User: The target is a Retrotransposon Copia-like N-terminal domain-containing protein from Daphnia, possibly just one domain of it: MNSAHKDVSHIAKYDGANFSLWKLGLFVLLEQNDLIDVTTGVFTLPEQAGEEIDEDIEDGIEDWRRKDVRARGFILSTTELSQQRLLISCTTAHQMWRTLSAQHLEHAADNRLDVQARFYSY
The starting binder is a nanobody, numbered sequentially along its chain: QVQLVEYGGGSVQAGGYLRLSCVASGSISGILLTGWYRQAPGKERELVASITSLGSTRYADSVKGRFTISRDNAKNTVYLQMNSLKPEDTAVYYCAAFSVLGEVDLYWGQGTQVTVSS

Predicted structure:
Amino acid sequence: MNSAHKDVSHIAKYDGANFSLWKLGLFVLLEQNDLIDVTTGVFTLPEQAGEEIDEDIEDGIEDWRRKDVRARGFILSTTELSQQRLLISCTTAHQMWRTLSAQHLEHAADNRLDVQARFYSY
Amino acid sequence: QVQLVEYGGGSVQAGGYLRLSCVASGSISGILLTGWYRQAPGKERELVASITSLGSTRYADSVKGRFTISRDNAKNTVYLQMNSLKPEDTAVYYCAAFSVLGEVDLYWGQGTQVTVSS
Repeated sequence: MNSAHKDVSHIAKYDGANFSLWKLGLFVLLEQNDLIDVTTGVFTLPEQAGEEIDEDIEDGIEDWRRKDVRARGFILSTTELSQQRLLISCTTAHQMWRTLSAQHLEHAADNRLDVQARFYSY
Repeated sequence: QVQLVEYGGGSVQAGGYLRLSCVASGSISGILLTGWYRQAPGKERELVASITSLGSTRYADSVKGRFTISRDNAKNTVYLQMNSLKPEDTAVYYCAAFSVLGEVDLYWGQGTQVTVSS
């Protein structure tokens, strides 16, 4: 085991109810590993265009792929199996992040409506 | 809450230069990445440059070697030095910040116009 696995094992795993705490721990890991840009979608997969291979674009594609794989690894290793089910169709770290953050927003809205419904059901 | 205000836009001739500033205020301790985006009329907003809290930078291919992003932590300010400006750089430039704190992850400034005449 390396120290990266050790550090991840101490991060609270996302269980669907602890988004804010999980987000804080995840983004510390991502920052330490220079993965903020790929995870937030600021760094997108470069595209080759034209008839010949541009070596600078190929270097960017390789860099993106290495960072994306690592970021997906951190997201998956810090989420419980029940939340990993939401990520089955995701192909990038950014898509995984957006999927979980969008799910959290939906659950927060539902909780607000449920509290209002109970209050007014008298 | 994070507020971002852009300064430094204006009109210049091709080959000229401008320096944009993005001043952050409010709950700024959670900002992990600040970026400059631009949007020309009829086009989608695109990344120009970004800088992480640890100083890692990224640039769009169209601006590499001409633009430089930097940060002054004492002033909570991120700069975009734009050299060798071209008419194709004409756009509204927006500052954006990603924050790990609070309910909203992404914050935008109001934008500043940059116009490069041929």
How does it sit?

Expert: All structures and binding effects here are predicted in silico, not measured. The binder's L32, L33, L47, F98 and V100 cover a largely hydrophobic target patch that includes L24, F27, I36, V42 and W97. CDR2 faces the target's acidic E31, D34, D37 and D63, while CDR3 reaches its K23.

User: The first trial is S53R, in CDR2, where the serine hydrogen-bonds to the target's E31. Does the binder attach better than before?

Expert: Yes, it is predicted to attach far better. R53 forms a salt bridge with E31, and a positive charge probably suits this acidic stretch better than a neutral hydroxyl. This design becomes the reference, the running best on which changes are made and judged.

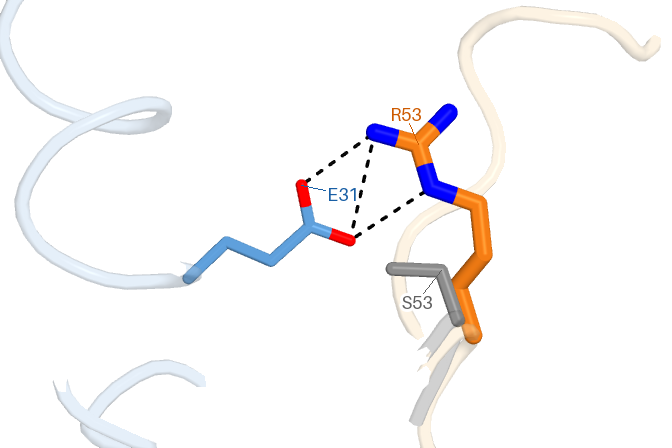
S53R beside the target's E31, with the old side chain gray, the new one orange and target residues blue. Only one of the repeated predictions is pictured each time, with dashes for its possible hydrogen bonds; the text follows the consensus of the predictions, so the two can differ.

User: V100, in CDR3, rests against the target's K23, L24 and F27. Estimate whether V100I improves, impairs or maintains binding.

Expert: It likely maintains it. Isoleucine keeps K23 and F27 but loses L24, so the extra carbon seems to add nothing useful. Valine stays.

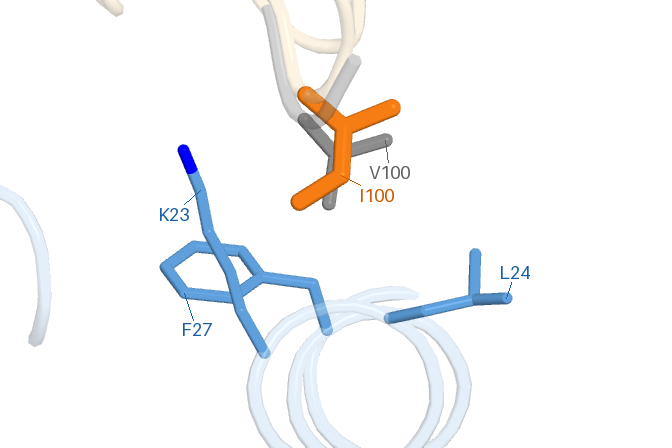
V100I with the target's K23, L24 and F27.

User: Its neighbor L101 only grazes the target's L24. Is the L101P variant going to bind worse?

Expert: No, about equally in the prediction. Proline makes no lasting contact, while the binder's L106 picks up the target's F119. The leucine at 101 probably contributes little, but it is kept.

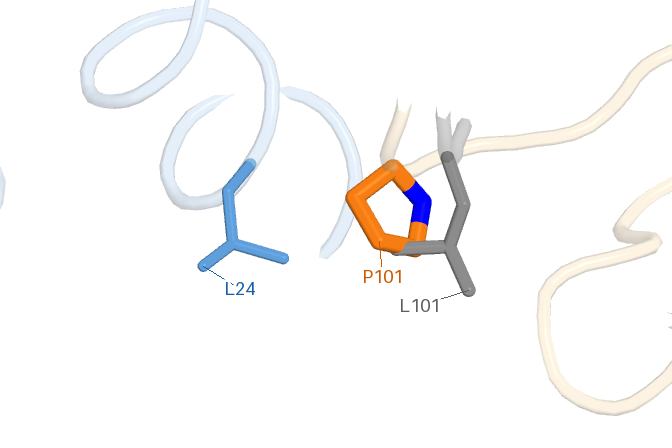
L101P near the target's L24.

User: L33, in CDR1, lies against the target's I36, D37 and V42. Does L33K reduce binding?

Expert: Yes, predicted binding drops sharply, and the variant has no reliable pose, so its contacts are unknown. Although D37 is nearby, burying a charge against I36 and V42 is probably too costly. The change is dropped.

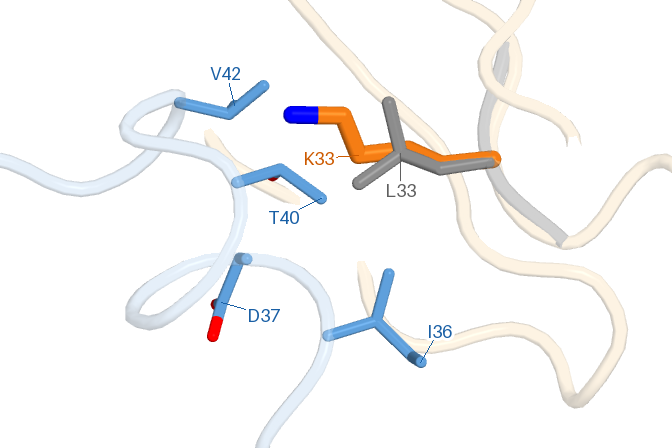
L33K laid onto the earlier design's pose, with the target's I36, D37, T40 and V42.

User: Next door, L32 nestles against the target's F27 and I36. Choose one label for L32Y: beneficial, detrimental or neutral.

Expert: Detrimental, and strongly so in the prediction. Tyrosine keeps both partners and reaches E31. The binder's V100 gains a backbone hydrogen bond to K23 but loses L24. The bulky ring may crowd a space that fits leucine, so L32 stays.

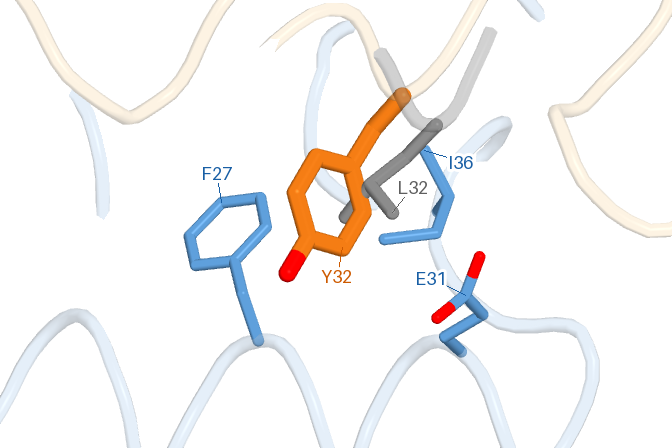
L32Y with the target's F27, E31 and I36.

User: In the reference, CDR3's D105 only brushes the target's K23 and W97. Does the D105L variant bind more tightly or more loosely?

Expert: Neither; it is expected to bind about as well. Leucine settles against K23 and W97, and V100 gains the backbone bond to K23. The added packing may merely offset the lost charge, and the change is not kept.

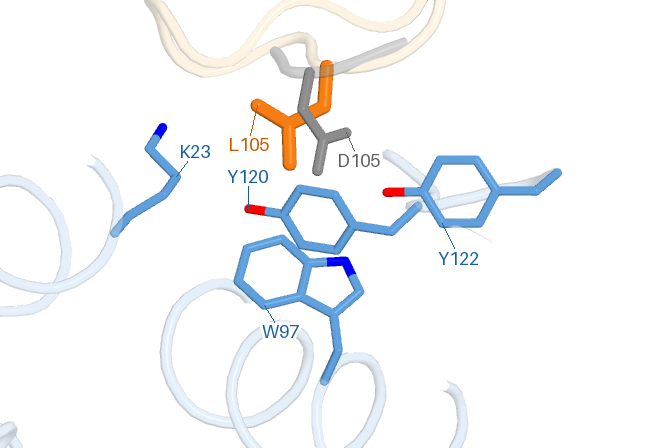
D105L with the target's K23, W97, Y120 and Y122.

User: L54, in CDR2, leans on the target's E31. After L54T, does the binder attach better?

Expert: No, about as before, by prediction. Threonine still touches E31, and the binder's E103 gains a hydrogen bond to the target's H104. A large hydrophobic side chain seems unnecessary here, though the reference keeps it.

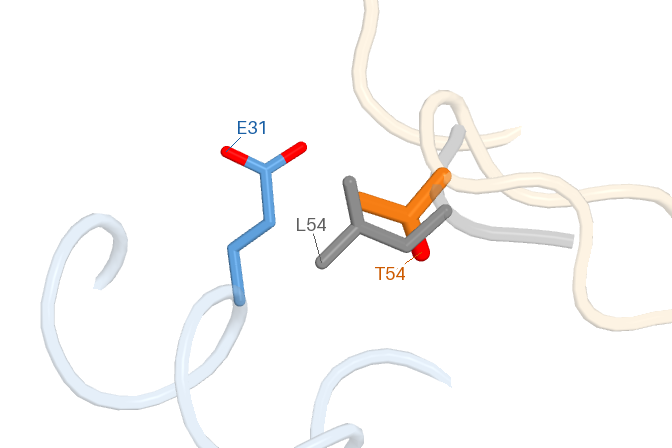
L54T beside the target's E31.

User: L106, in CDR3, has no consistent contact with the target. Would you estimate that L106F improves, impairs or maintains binding?

Expert: It likely improves it. Phenylalanine packs against the target's T40 and V42, while the binder's F98 gains W97 and V100 gains the backbone bond to K23. The ring probably spans a gap that leucine cannot, extending the hydrophobic interface. The reference now carries S53R and L106F.

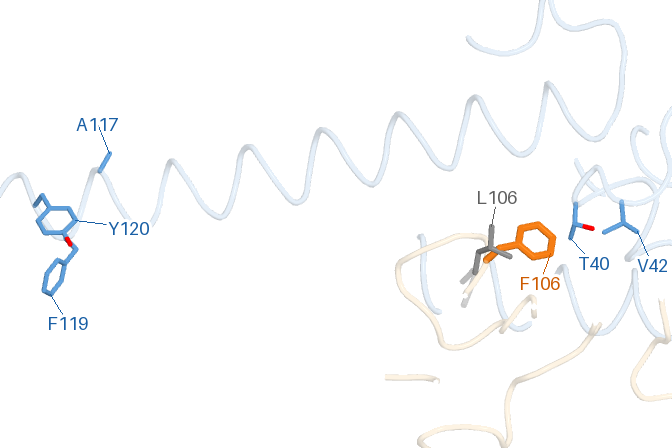
L106F with the target's T40, V42, A117, F119 and Y120.

User: S99, in CDR3, has only slight contact with the target's K23. Will the S99D variant bind worse?

Expert: No, it should bind about equally. Aspartate also just skims K23 and forms no salt bridge, so the charge is probably poorly placed to help. Serine stays.

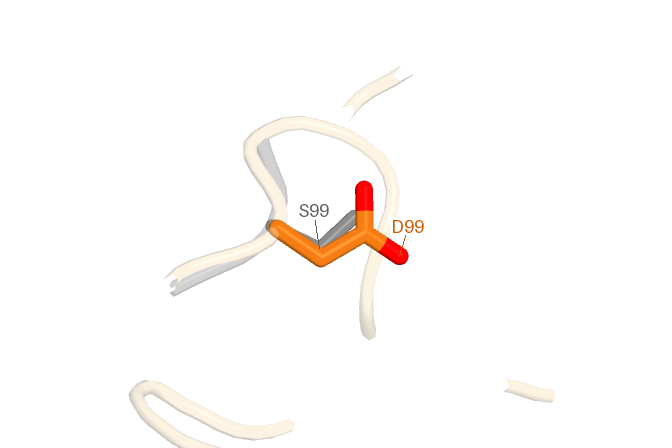
S99D, with no target residue close enough to be drawn.

User: S50, in CDR2, lightly touches the target's V42. Does S50G reduce binding?

Expert: Yes, it reduces predicted binding and is dropped. Glycine still grazes V42, and hydrogen bonds appear from the binder's S99 backbone to K23 and from E103 to H104. These contacts do not explain the loss; glycine may loosen the strand supporting CDR2.

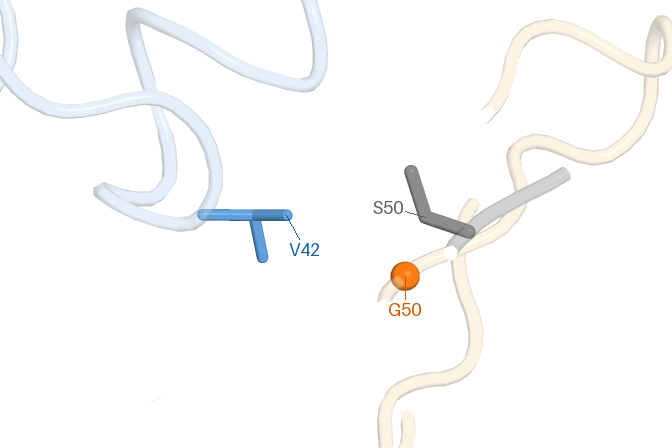
S50G near the target's V42.

User: In the current reference, D105 forms a salt bridge with the target's R98. Is D105N beneficial, detrimental or neutral?

Expert: Neutral, as predicted binding goes. Asparagine gives up the bridge and only brushes K23 and W97, while E103 bonds to H104. Since leucine is also tolerated, the charge looks dispensable. The reference is unchanged.

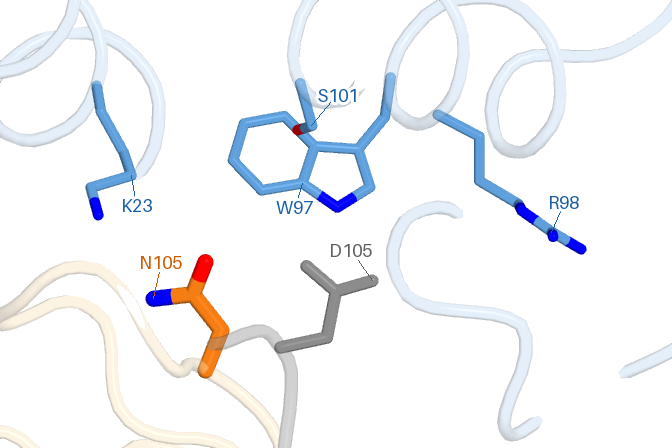
D105N with the target's K23, W97, R98 and S101.

User: G102, in CDR3, hydrogen-bonds to the target's K23 through its backbone. Does G102S bind more tightly or more loosely than the reference?

Expert: Neither; modelled binding is about the same. Serine keeps that bond, which needs no side chain and presumably gains nothing from one. Glycine stays.

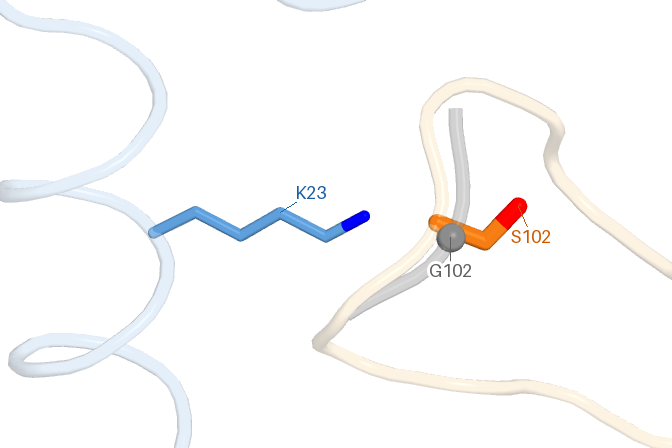
G102S beside the target's K23.

User: S56, in CDR2, hydrogen-bonds to the target's D34. Does the binder attach better after S56Y?

Expert: No, it is predicted to attach about as before. Tyrosine lies against D34 instead, and the binder's F98 loses W97. Either the hydrogen bond matters little or the packing replaces it. The change is not adopted.

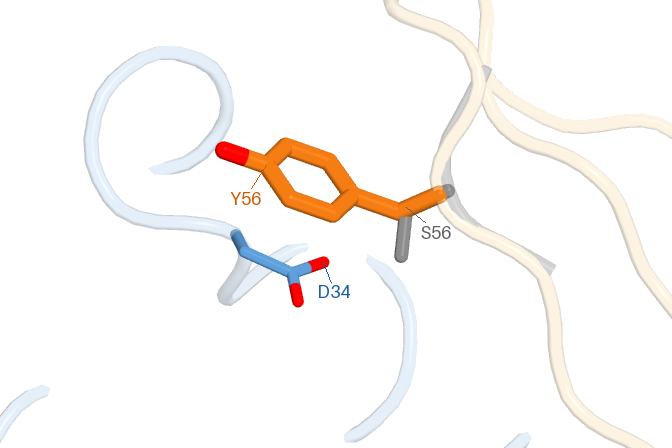
S56Y beside the target's D34.

User: The binder's F106 sits on the target's T40 and V42. Estimate whether F106V improves, impairs or maintains binding.

Expert: It likely impairs it. Valine holds no contact, G102 loses its bond to K23, and D105 switches its salt bridge from R98 to K23. Like leucine, valine seems to lack the reach, so F106 stays.

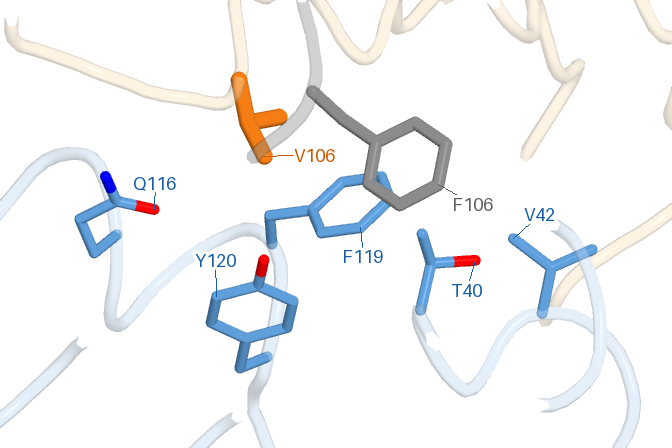
F106V with the target's T40, V42, Q116, F119 and Y120.

User: Is F106R, replacing that same ring on T40 and V42, going to bind worse?

Expert: Yes, worse in the prediction. Arginine hydrogen-bonds to the backbone of T40 but gives up the packing, and D105 loses its bridge to R98. Length alone is apparently not enough without a broad nonpolar face. Phenylalanine is retained.

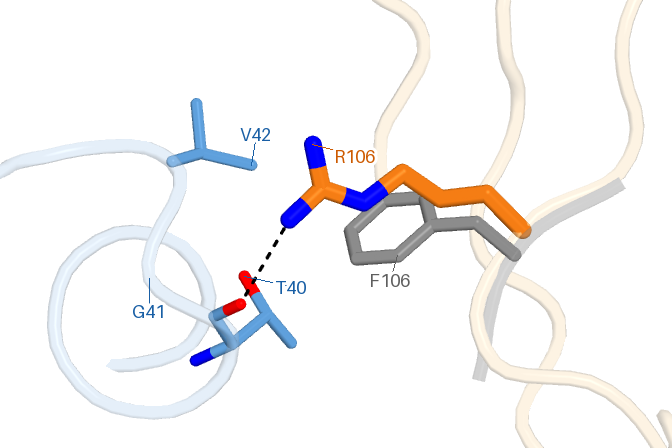
F106R with the target's T40, G41 and V42.

User: R58, in CDR2, forms salt bridges with the target's D37 and D63 and packs against F43, but lies near the like-charged K67. Does R58F reduce binding?

Expert: Yes, computed binding falls steeply. Phenylalanine keeps only F43, and a backbone bond to K23 shifts from the binder's V100 to S99. The lost bridges probably far outweigh any relief from repulsion by K67. R58 stays.

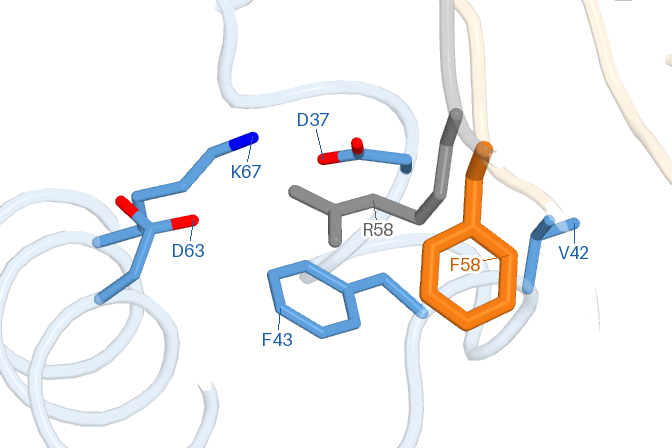
R58F with the target's D37, V42, F43, D63 and K67.

User: Back to S56 and its hydrogen bond to the target's D34. Which label fits S56D: beneficial, detrimental or neutral?

Expert: Detrimental, according to the prediction. Aspartate puts a negative charge beside D34, and the backbone bond to K23 again moves from V100 to S99. Because tyrosine is tolerated, repulsion is a likelier cause than the loss of serine's hydrogen bond. The change is dropped.

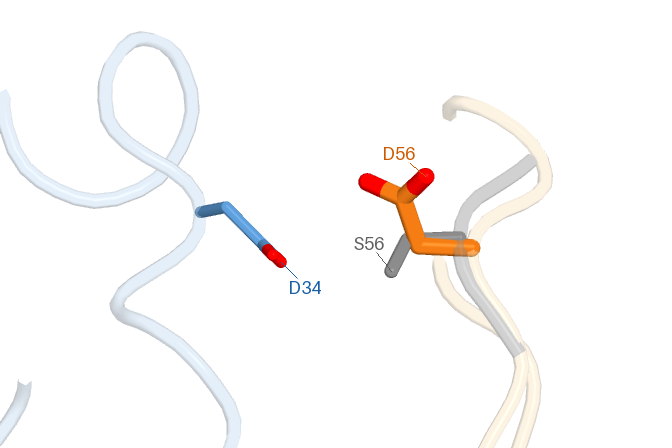
S56D beside the target's D34.

User: Which design is best overall?

Expert: The one with S53R and L106F, which has a confidently modelled interface and is predicted to bind far better than the start: QVQLVEYGGGSVQAGGYLRLSCVASGSISGILLTGWYRQAPGKERELVASITRLGSTRYADSVKGRFTISRDNAKNTVYLQMNSLKPEDTAVYYCAAFSVLGEVDFYWGQGTQVTVSS

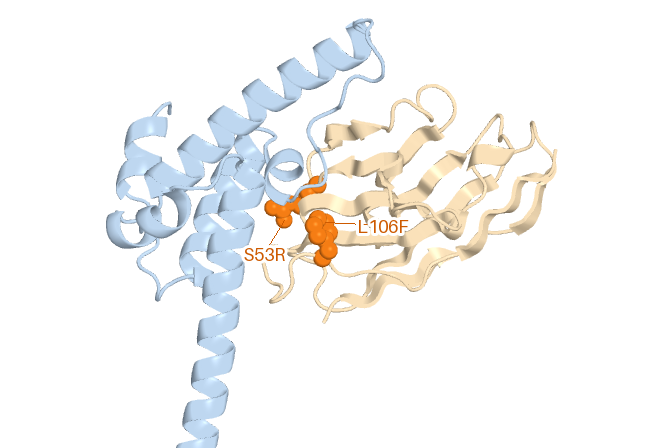
The whole final complex, with the target pale blue, the binder pale orange and the side chains that differ from the start as orange spheres.

User: What does this target want from a binder?

Expert: The predictions favor positive charge facing its acidic residues: the binder's R53 against E31, and R58 against D37 and D63. On the hydrophobic patch they favor leucine at binder positions 32 and 33, covering F27, I36 and V42, and phenylalanine at 106, covering T40 and V42. The binder's L47 and F98 also pack there, but no trial tests them.

Binder positions 54 and 99 to 102, along with 105, tolerate the changes tried without a predicted gain, and 56 accepts either serine or tyrosine. The predictions argue against a bulky ring at 32, lysine at 33, glycine at 50, an acid at 56, giving up the charge at 58, and a smaller or charged side chain at 106.